Side-chain swaps in an antibody against a small zinc finger protein

The target was a small CPxCG-related zinc finger protein: MNDCDECRDIVQGQAGAQGHARLISLGDVRSLAVVKGRARQEAFVCSTCAAEWDYIHATRGERAGWFRQ

The starting binder was an antibody Fv, a pair of heavy and light variable domains: VH: EVQLVQSGAEVKKPGASVKVSCKASGYTFTDRFMHWVRQAPGQGLEWIGGIVIDENFAFYRRKFQGRVTMTADTSTSTVYMELSSLRSEDTAVYYCARSESIRSPFAYWGQGTLVTVSS VL: DVQVTQSPSSLSASVGDRVTITCRSSESVIGLLGTNVLSWYLHKPGKAPQLLIYEASNRLSGVPDRFSGSGSGTDFTLTISSLQPEDFATYYCQQYLSFPRTFGQGTKVEIK

Predicted complex (target, then binder):
């Protein structure tokens, strides 16, 4: 298991769940095409263990919160 | 206009190190990601790793872990890749490439730097 | 690691020919929001690689419309509808969904 303890503690798939201080925001995952009405997906990397995370800023649907890549 | 200008060709002996530079202009240097890709003679493109410039945080392909270091100098708008313990297999053209986000394609590339490792 | 395999490794064609190149990934490259995170590049010796297609099917601004990309999941195709003299090059697909970023081994398109 390569994930650090703080990454292991992240609650996945729950809107509003906390990340941790060593997650570096890499900004939005963007299409160069026009994006209509889709949830904002923000990418992260952990500076401790290099785990890749996404946070989906959805207000509708089931796919919100943290997702381990 | 975005430009990536790399340092010149290098000839090295096995066991040495090489440090290749990539100077960016035409956009804010601290936005965001620089990647390094190489091509050995007769081979395809191989991603080595990348750096999140404003965090000075680098991540590497596993086969290069322990031999590669990527750093950024924001005062000169330059990213460096250093590869140590060189072998003949490391002979390649080394490219820097920019992506706008972590999951964006590489739209801008440097001109390439030939590194030759020979005895 | 996600493996990306191209076919064919090389081909010979004449100006005006339709050329197709395929790319197969060992895992789906569909991201969390449903986009195919796969690109195509053109590469000539002594020059930097040039991005042609991103997200499987979107042409980068300035790329001629004879280039098109298609496919989803694990199977992708680059098509050049009418080959021009400047199109003789090596073409690479790349997945950029996950680390490490991986390229196909390349397809060399040669003049017949």
């Amino acid at each position: 298991m390569n994930d650090c303890d703080e990454c292991r503690d992240i609650v996945q798939g729950q809107a509003g769940a906390q990340g941790h201080a060593r997650l570096i925001s890499l900004g939005d995952v963007r299409s160069l095409a026009v994006v209509k009405g889709r949830a904002r997906q923000e990418a992260f990397v952990c500076s401790t263990c290099a785990a890749e995370w996404d946070y989906i800023h959805a207000t509708r649907g089931e796919r919100a919160g943290w997702f381990r890549q | 206009e975005v430009q990536l200008v790399q340092s010149g060709a290098e000839v090295k002996k096995p066991g040495a190190s090489v440090k290749v530079s990539c100077k960016a202009s035409g956009y804010t240097f601290t936005d965001r990601f620089m990647h390094w890709v190489r091509q050995a003679p007769g081979q395809g493109l191989e991603w080595i790793g990348g750096i999140v410039i404003d965090e000075n945080f680098a991540f590497y392909r596993r086969k290069f872990q322990g031999r590669v270091t990527m750093t950024a100098d924001t005062s000169t708008s330059t990213v460096y890749m250093e590869l140590s313990s060189l072998r003949s297999e490391d002979t390649a053209v080394y490219y820097c490439a920019r992506s706008e986000s972590i999951r964006s394609p590489f739209a801008y590339w440097g001109q390439g730097t030939l590194v030759t490792v020979s005895s | 690691d996600v493996q990306v395999t191209q076919s064919p490794s090389s081909l010979s064609a004449s100006v005006g020919d339709r050329v197709t190149i395929t790319c197969r990934s060992s895992e789906s490259v569909i991201g969390l929001l449903g986009t195919n995170v796969l690109s195509w590049y053109l590469h000539k010796p002594g020059k930097a690689p040039q991005l042609l297609i991103y997200e499987a099917s979107n042409r980068l601004s300035g790329v001629p419309d004879r280039f098109s990309g298609s496919g989803s999941g694990t199977d992708f195709t680059l098509t050049i509808s009418s080959l021009q003299p400047e199109d003789f090059a090596t073409y690479y697909c790349q997945q950029y969904l996950s680390f490490p970023r991986t390229f196909g081994q390349g397809t060399k398109v040669e003049i017949k």

The site spanned several target strands and nearby loops. The heavy chain covered a hydrophobic patch at target I24, L26 and V45, while heavy R103 formed salt bridges with target E52 and D54. The light chain met a second patch at target I56 and F67, and a loop carrying target S31 and L32. Numbering runs sequentially along each chain and follows no antibody scheme.

All structures and binding outcomes here were computed, and none was measured. Each mutant was made from the best design so far, the incumbent, and compared with it.

The first mutant, light Y54W in the framework, was predicted to be tolerated, with no real gain. Tyrosine had rested against target L32, and the larger tryptophan reached target A33 too. Next door, however, light E55 stopped packing against target S31, so the changes may have cancelled out. Tyrosine stayed.

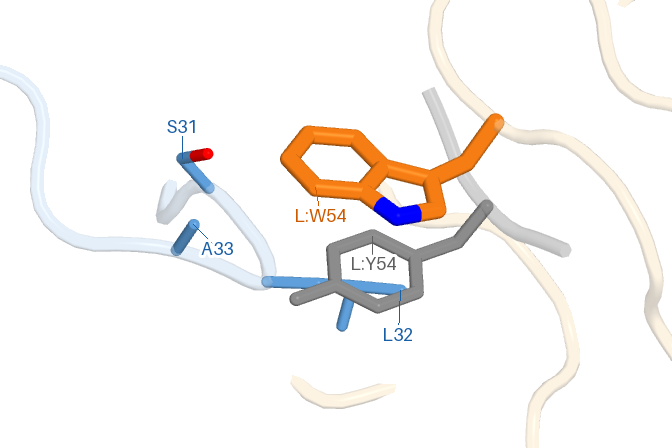
Light Y54W beside target S31, L32 and A33, with the old side chain gray, the new one orange and target residues blue. Throughout, dashed lines are the polar contacts of just the one model drawn; only those that persist from model to model count as bonds in the text.

Light L33F, in CDR-L1, was expected to leave affinity about the same and was not kept. Leucine had touched target A39 and Q41, whereas phenylalanine held on to Q41 and exchanged A39 for R38 and I56. Either hydrophobic shape apparently found a surface to lie on.

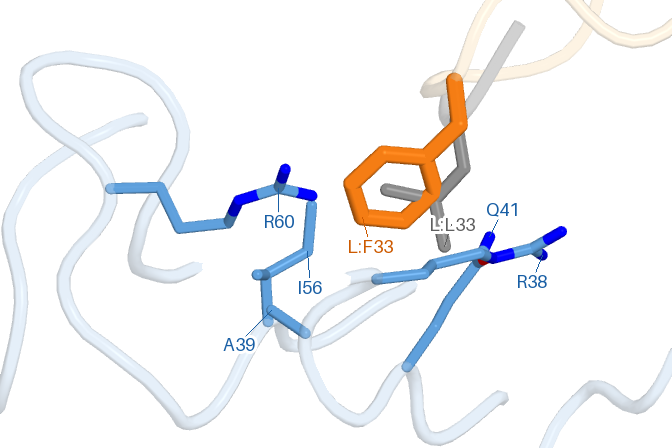
Light L33F with target R38, A39, Q41 and I56.

In CDR-H3, heavy I102L was predicted to impair binding and was dropped. Isoleucine had sat against target L26, but the leucine mutant could not be placed reliably, leaving no new contacts to compare. Since the two residues are isomers, shape probably mattered more here than size.

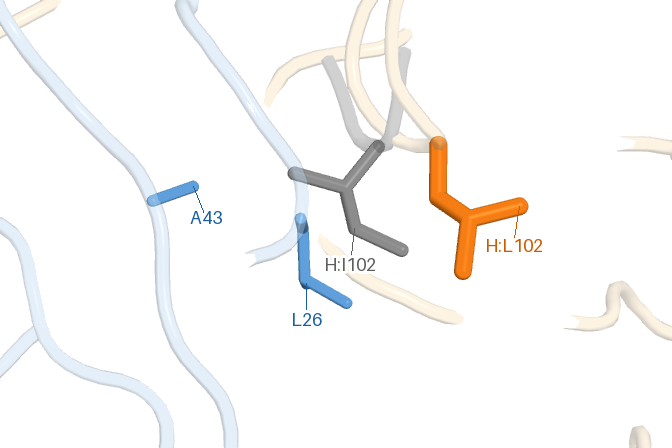
Heavy I102L with target L26 and A43.

Heavy R32H, in CDR-H1, was predicted to bind about as well as the incumbent, which stayed. Arginine had hydrogen-bonded to the backbone of target S25 and leaned on target L26, while histidine made no lasting contact. New hydrogen bonds from heavy E100 and S101 to target R30 may have compensated.

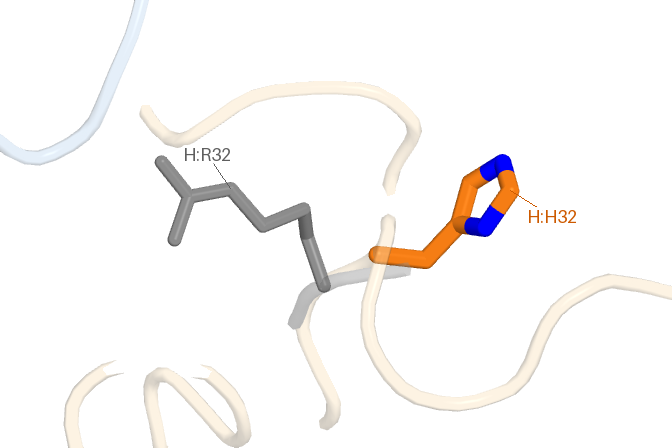
Heavy R32H, with the old binder laid onto the new pose and no target residue near enough to draw.

Heavy R32Y, at the same position, was predicted to be neutral and was set aside. Tyrosine also gave up the arginine's contacts, and the same bonds to target R30 appeared. Together, these mutants suggested that the bond to target S25 was dispensable.

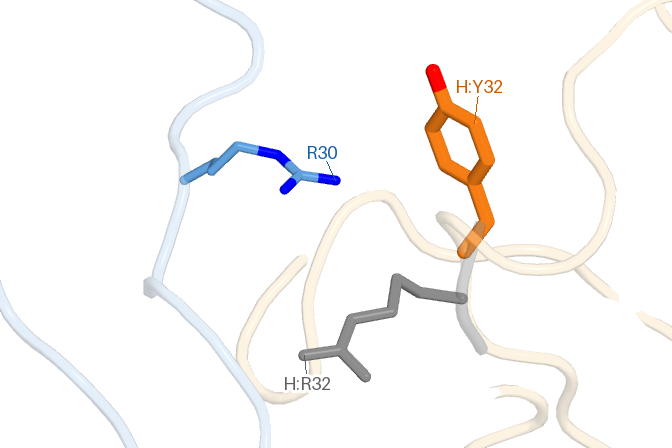
Heavy R32Y near target R30, with the old binder laid onto the new pose.

Back in CDR-H3, heavy I102P was predicted to improve binding. Where isoleucine had touched only target L26, proline lay against target L26, G27, D28 and A43, although heavy V52 slipped off L26. Proline restricts the backbone, and its compact ring may have settled the loop against the strands in a way that the more flexible leucine could not. This mutant became the incumbent.

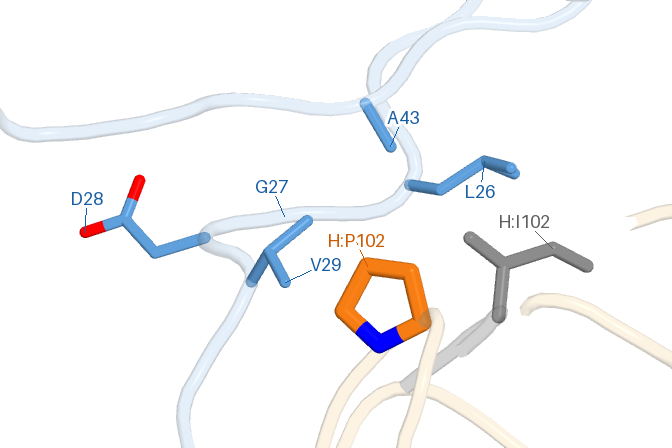
Heavy I102P with target L26, G27, D28, V29 and A43.

The CDR-H1 swap heavy F33L was expected to enhance affinity and was carried forward. Both side chains touched target L26, so the visible differences lay elsewhere: heavy V52 returned to that residue, heavy F59 met target A50, and light L32 reached target Q69. Removing the bulky ring may have let the surrounding loops sit closer.

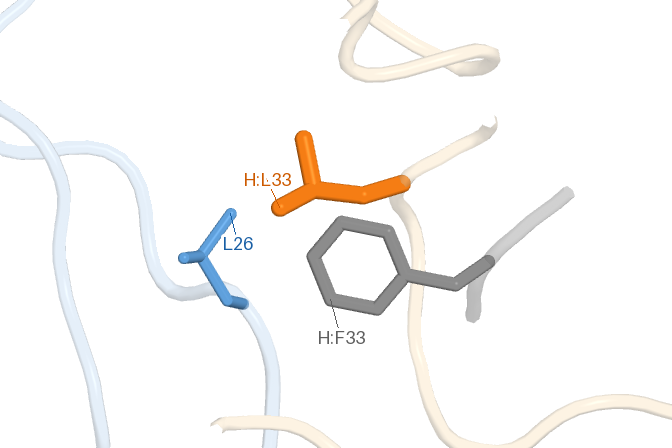
Heavy F33L beside target L26.

With heavy E55Y in CDR-H2, the antibody was about as likely to bind as before, by the model. Glutamate and tyrosine both rested on target I24, and heavy R103 rearranged its contacts elsewhere. An aromatic ring seemed to add little at this part of the patch, and glutamate was retained.

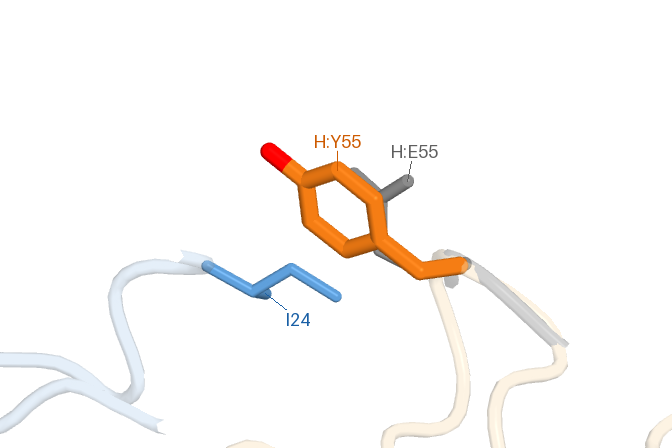
Heavy E55Y beside target I24.

Light V37Y, in CDR-L1, was predicted to be advantageous and joined the incumbent. Valine had made no consistent contact, and tyrosine only grazed target V29 and Q41. More happened in CDR-H3, where the heavy E100 backbone bonded to target R30, heavy P102 reached target V29, and heavy P105 met target L32. The larger side chain may have helped indirectly by positioning that loop, even as heavy R32 and V52 left target L26 and heavy F59 left target A50.

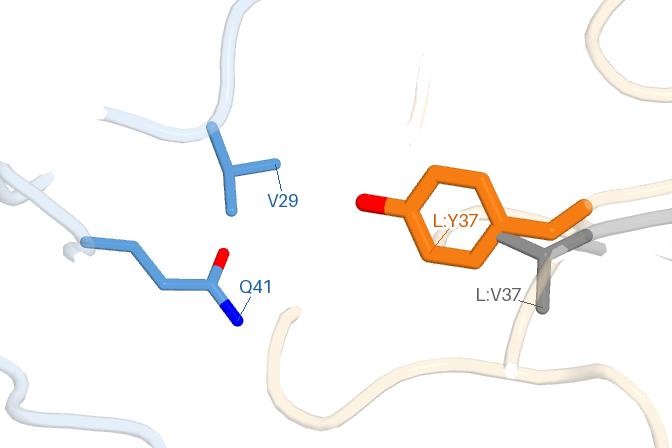
Light V37Y with target V29 and Q41.

The framework swap light Y54L was predicted to be tolerated without benefit, so it was not adopted. By now the tyrosine touched target L32 and A33 and hydrogen-bonded to the A33 backbone, all of which leucine lost. Contacts elsewhere shifted both ways, and a salt bridge gained between heavy R103 and target E52 may have offset the losses.

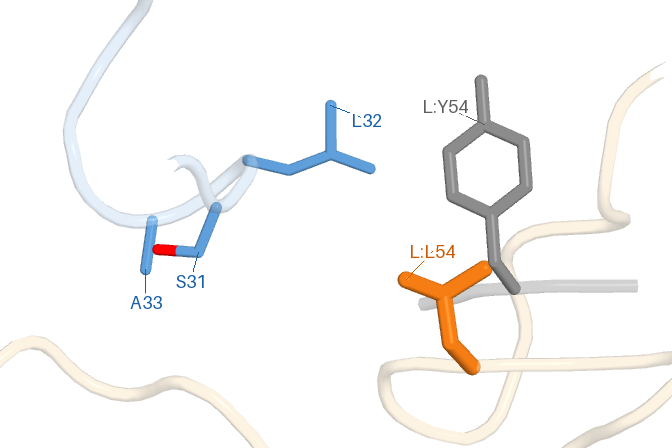
Light Y54L with target S31, L32 and A33.

In CDR-L3, light F99W was predicted to bind worse and was discarded. Phenylalanine had spanned target L26 and E52 while its backbone hydrogen-bonded to E52. Tryptophan still touched and bonded to E52 but lost L26, and heavy E100 lost its bond to target R30. The larger ring perhaps fitted poorly where the hydrophobic patch met the acidic one.

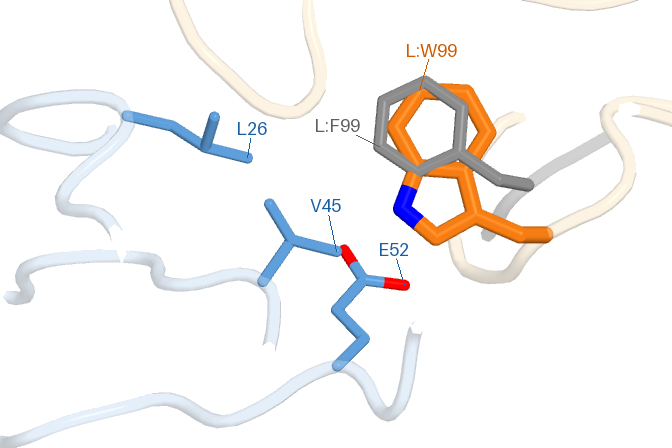
Light F99W with target L26, V45 and E52.

Nearby, light L97H was expected to reduce affinity, and the incumbent stood. Leucine had brushed target E52 and Q69, while the more polar histidine brushed only Q69. So small a change in contacts did little to explain the result.

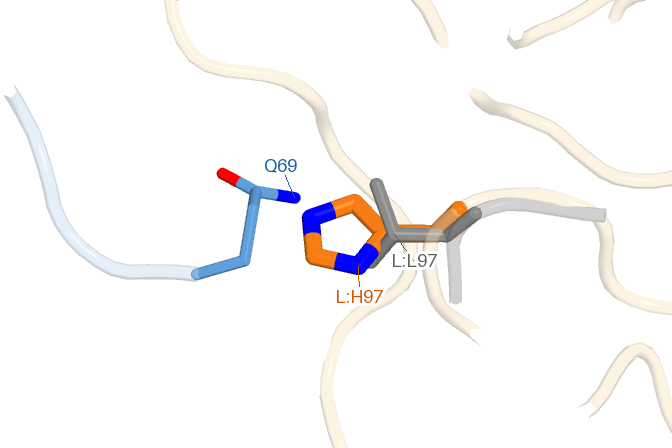
Light L97H beside target Q69.

Heavy P105I, in CDR-H3, was predicted to be severely damaging and was rejected. Proline had packed against target L32, which isoleucine scarcely reached. Heavy E100 and S101 lost their hydrogen bonds to target R30, and light F99 came off target L26. Gains that included a salt bridge from light R101 to target E52 did not compensate. The proline probably held the loop in a shape on which its neighbors depended.

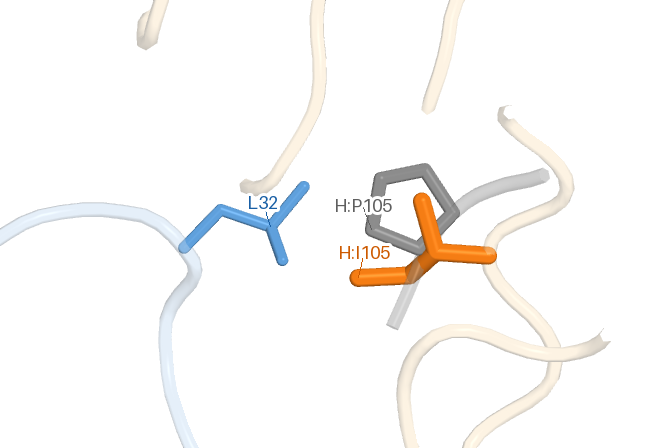
Heavy P105I beside target L32.

Further along CDR-H3, heavy A107L made the antibody more likely to bind, by the model, and was kept. Alanine had no regular contact with the target, and leucine just skimmed target L32. Extra hydrophobic bulk may have supported the loop, though so faint a contact left the reason uncertain.

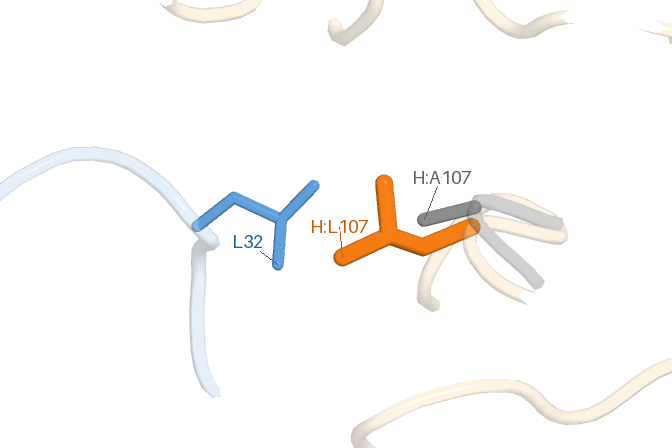
Heavy A107L beside target L32.

Light L97F, in CDR-L3, was predicted to impair binding, so leucine remained. Leucine now packed against target Q69, and phenylalanine did too, so the contacts offered no explanation. Taken with the histidine mutant, the result hinted that flat rings suited this position less well than a branched aliphatic chain.

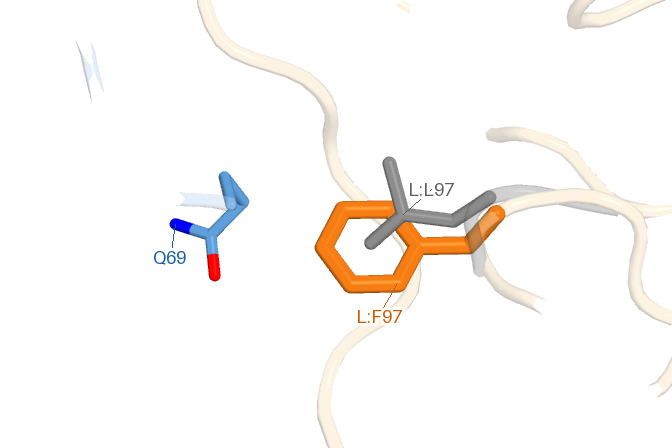
Light L97F beside target Q69.

Little change in affinity was expected from light L32I in CDR-L1, and it was not carried forward. Leucine had touched target D54, I56 and F67. Isoleucine lost D54 but kept the others, while light L33 also settled on target I56. The hydrophobic patch stayed covered, which may have been enough.

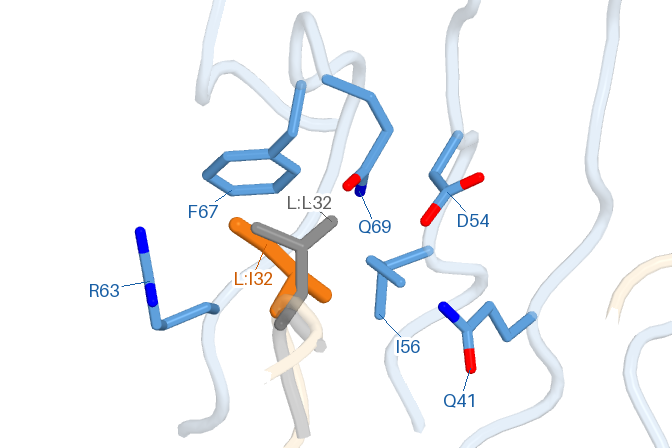
Light L32I among target residues including D54, I56 and F67.

The CDR-L3 mutant light F99R was predicted to bind worse and was dropped. In this incumbent, phenylalanine lay across target L26, V45 and E52. Arginine formed a salt bridge with E52 and a hydrogen bond to the backbone of target A50, but abandoned L26 and V45. As with tryptophan, polar contacts apparently could not repay the loss of hydrophobic packing.

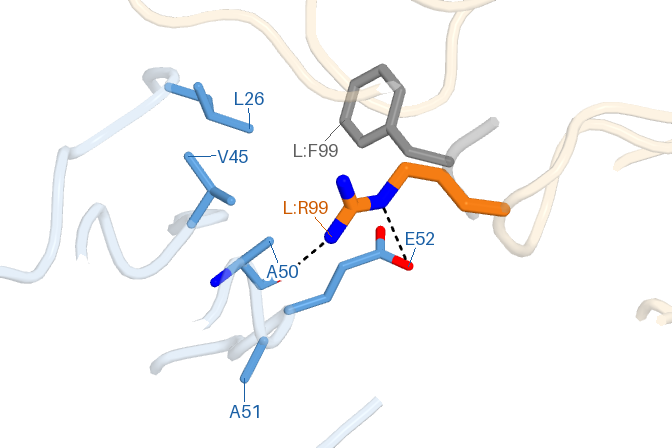
Light F99R with target L26, V45, A50, A51 and E52.

The best design of the series combined heavy F33L, I102P and A107L with light V37Y. It was predicted to bind far better than the start, with moderate confidence in the modelled interface.

Its sequence was: VH: EVQLVQSGAEVKKPGASVKVSCKASGYTFTDRLMHWVRQAPGQGLEWIGGIVIDENFAFYRRKFQGRVTMTADTSTSTVYMELSSLRSEDTAVYYCARSESPRSPFLYWGQGTLVTVSS VL: DVQVTQSPSSLSASVGDRVTITCRSSESVIGLLGTNYLSWYLHKPGKAPQLLIYEASNRLSGVPDRFSGSGSGTDFTLTISSLQPEDFATYYCQQYLSFPRTFGQGTKVEIK

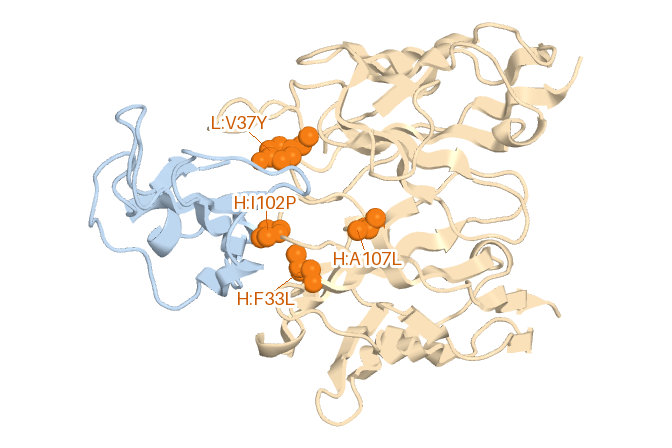
The whole final complex, with the target pale blue, the binder pale orange and the side chains that differ from the start as orange spheres.

For this target, the predictions favored a well-shaped CDR-H3 lying along the strand and loop from target L26 to L32. Proline was preferred at both heavy 102 and 105, with heavy E100 and S101 hydrogen-bonding to target R30 and the positive heavy R103 paired with target D54. Around that loop, the best design covered the hydrophobic patches with light F99 on target L26 and V45, heavy F57 on target I24 and V45, and light L32 on target I56 and F67, where isoleucine also served. Leucine at heavy 33 and 107 and tyrosine at light 37 were favored despite little direct contact in the final model, possibly as supports for the loops.

Heavy 32 and 55 and light 33 and 54 accepted the alternatives tried without predicted gain. The predictions argued against leucine at heavy 102, histidine or phenylalanine in place of light L97, and trading the hydrophobic packing of light F99 for polar bonds to target E52. Most strongly, they argued against replacing heavy P105 with isoleucine.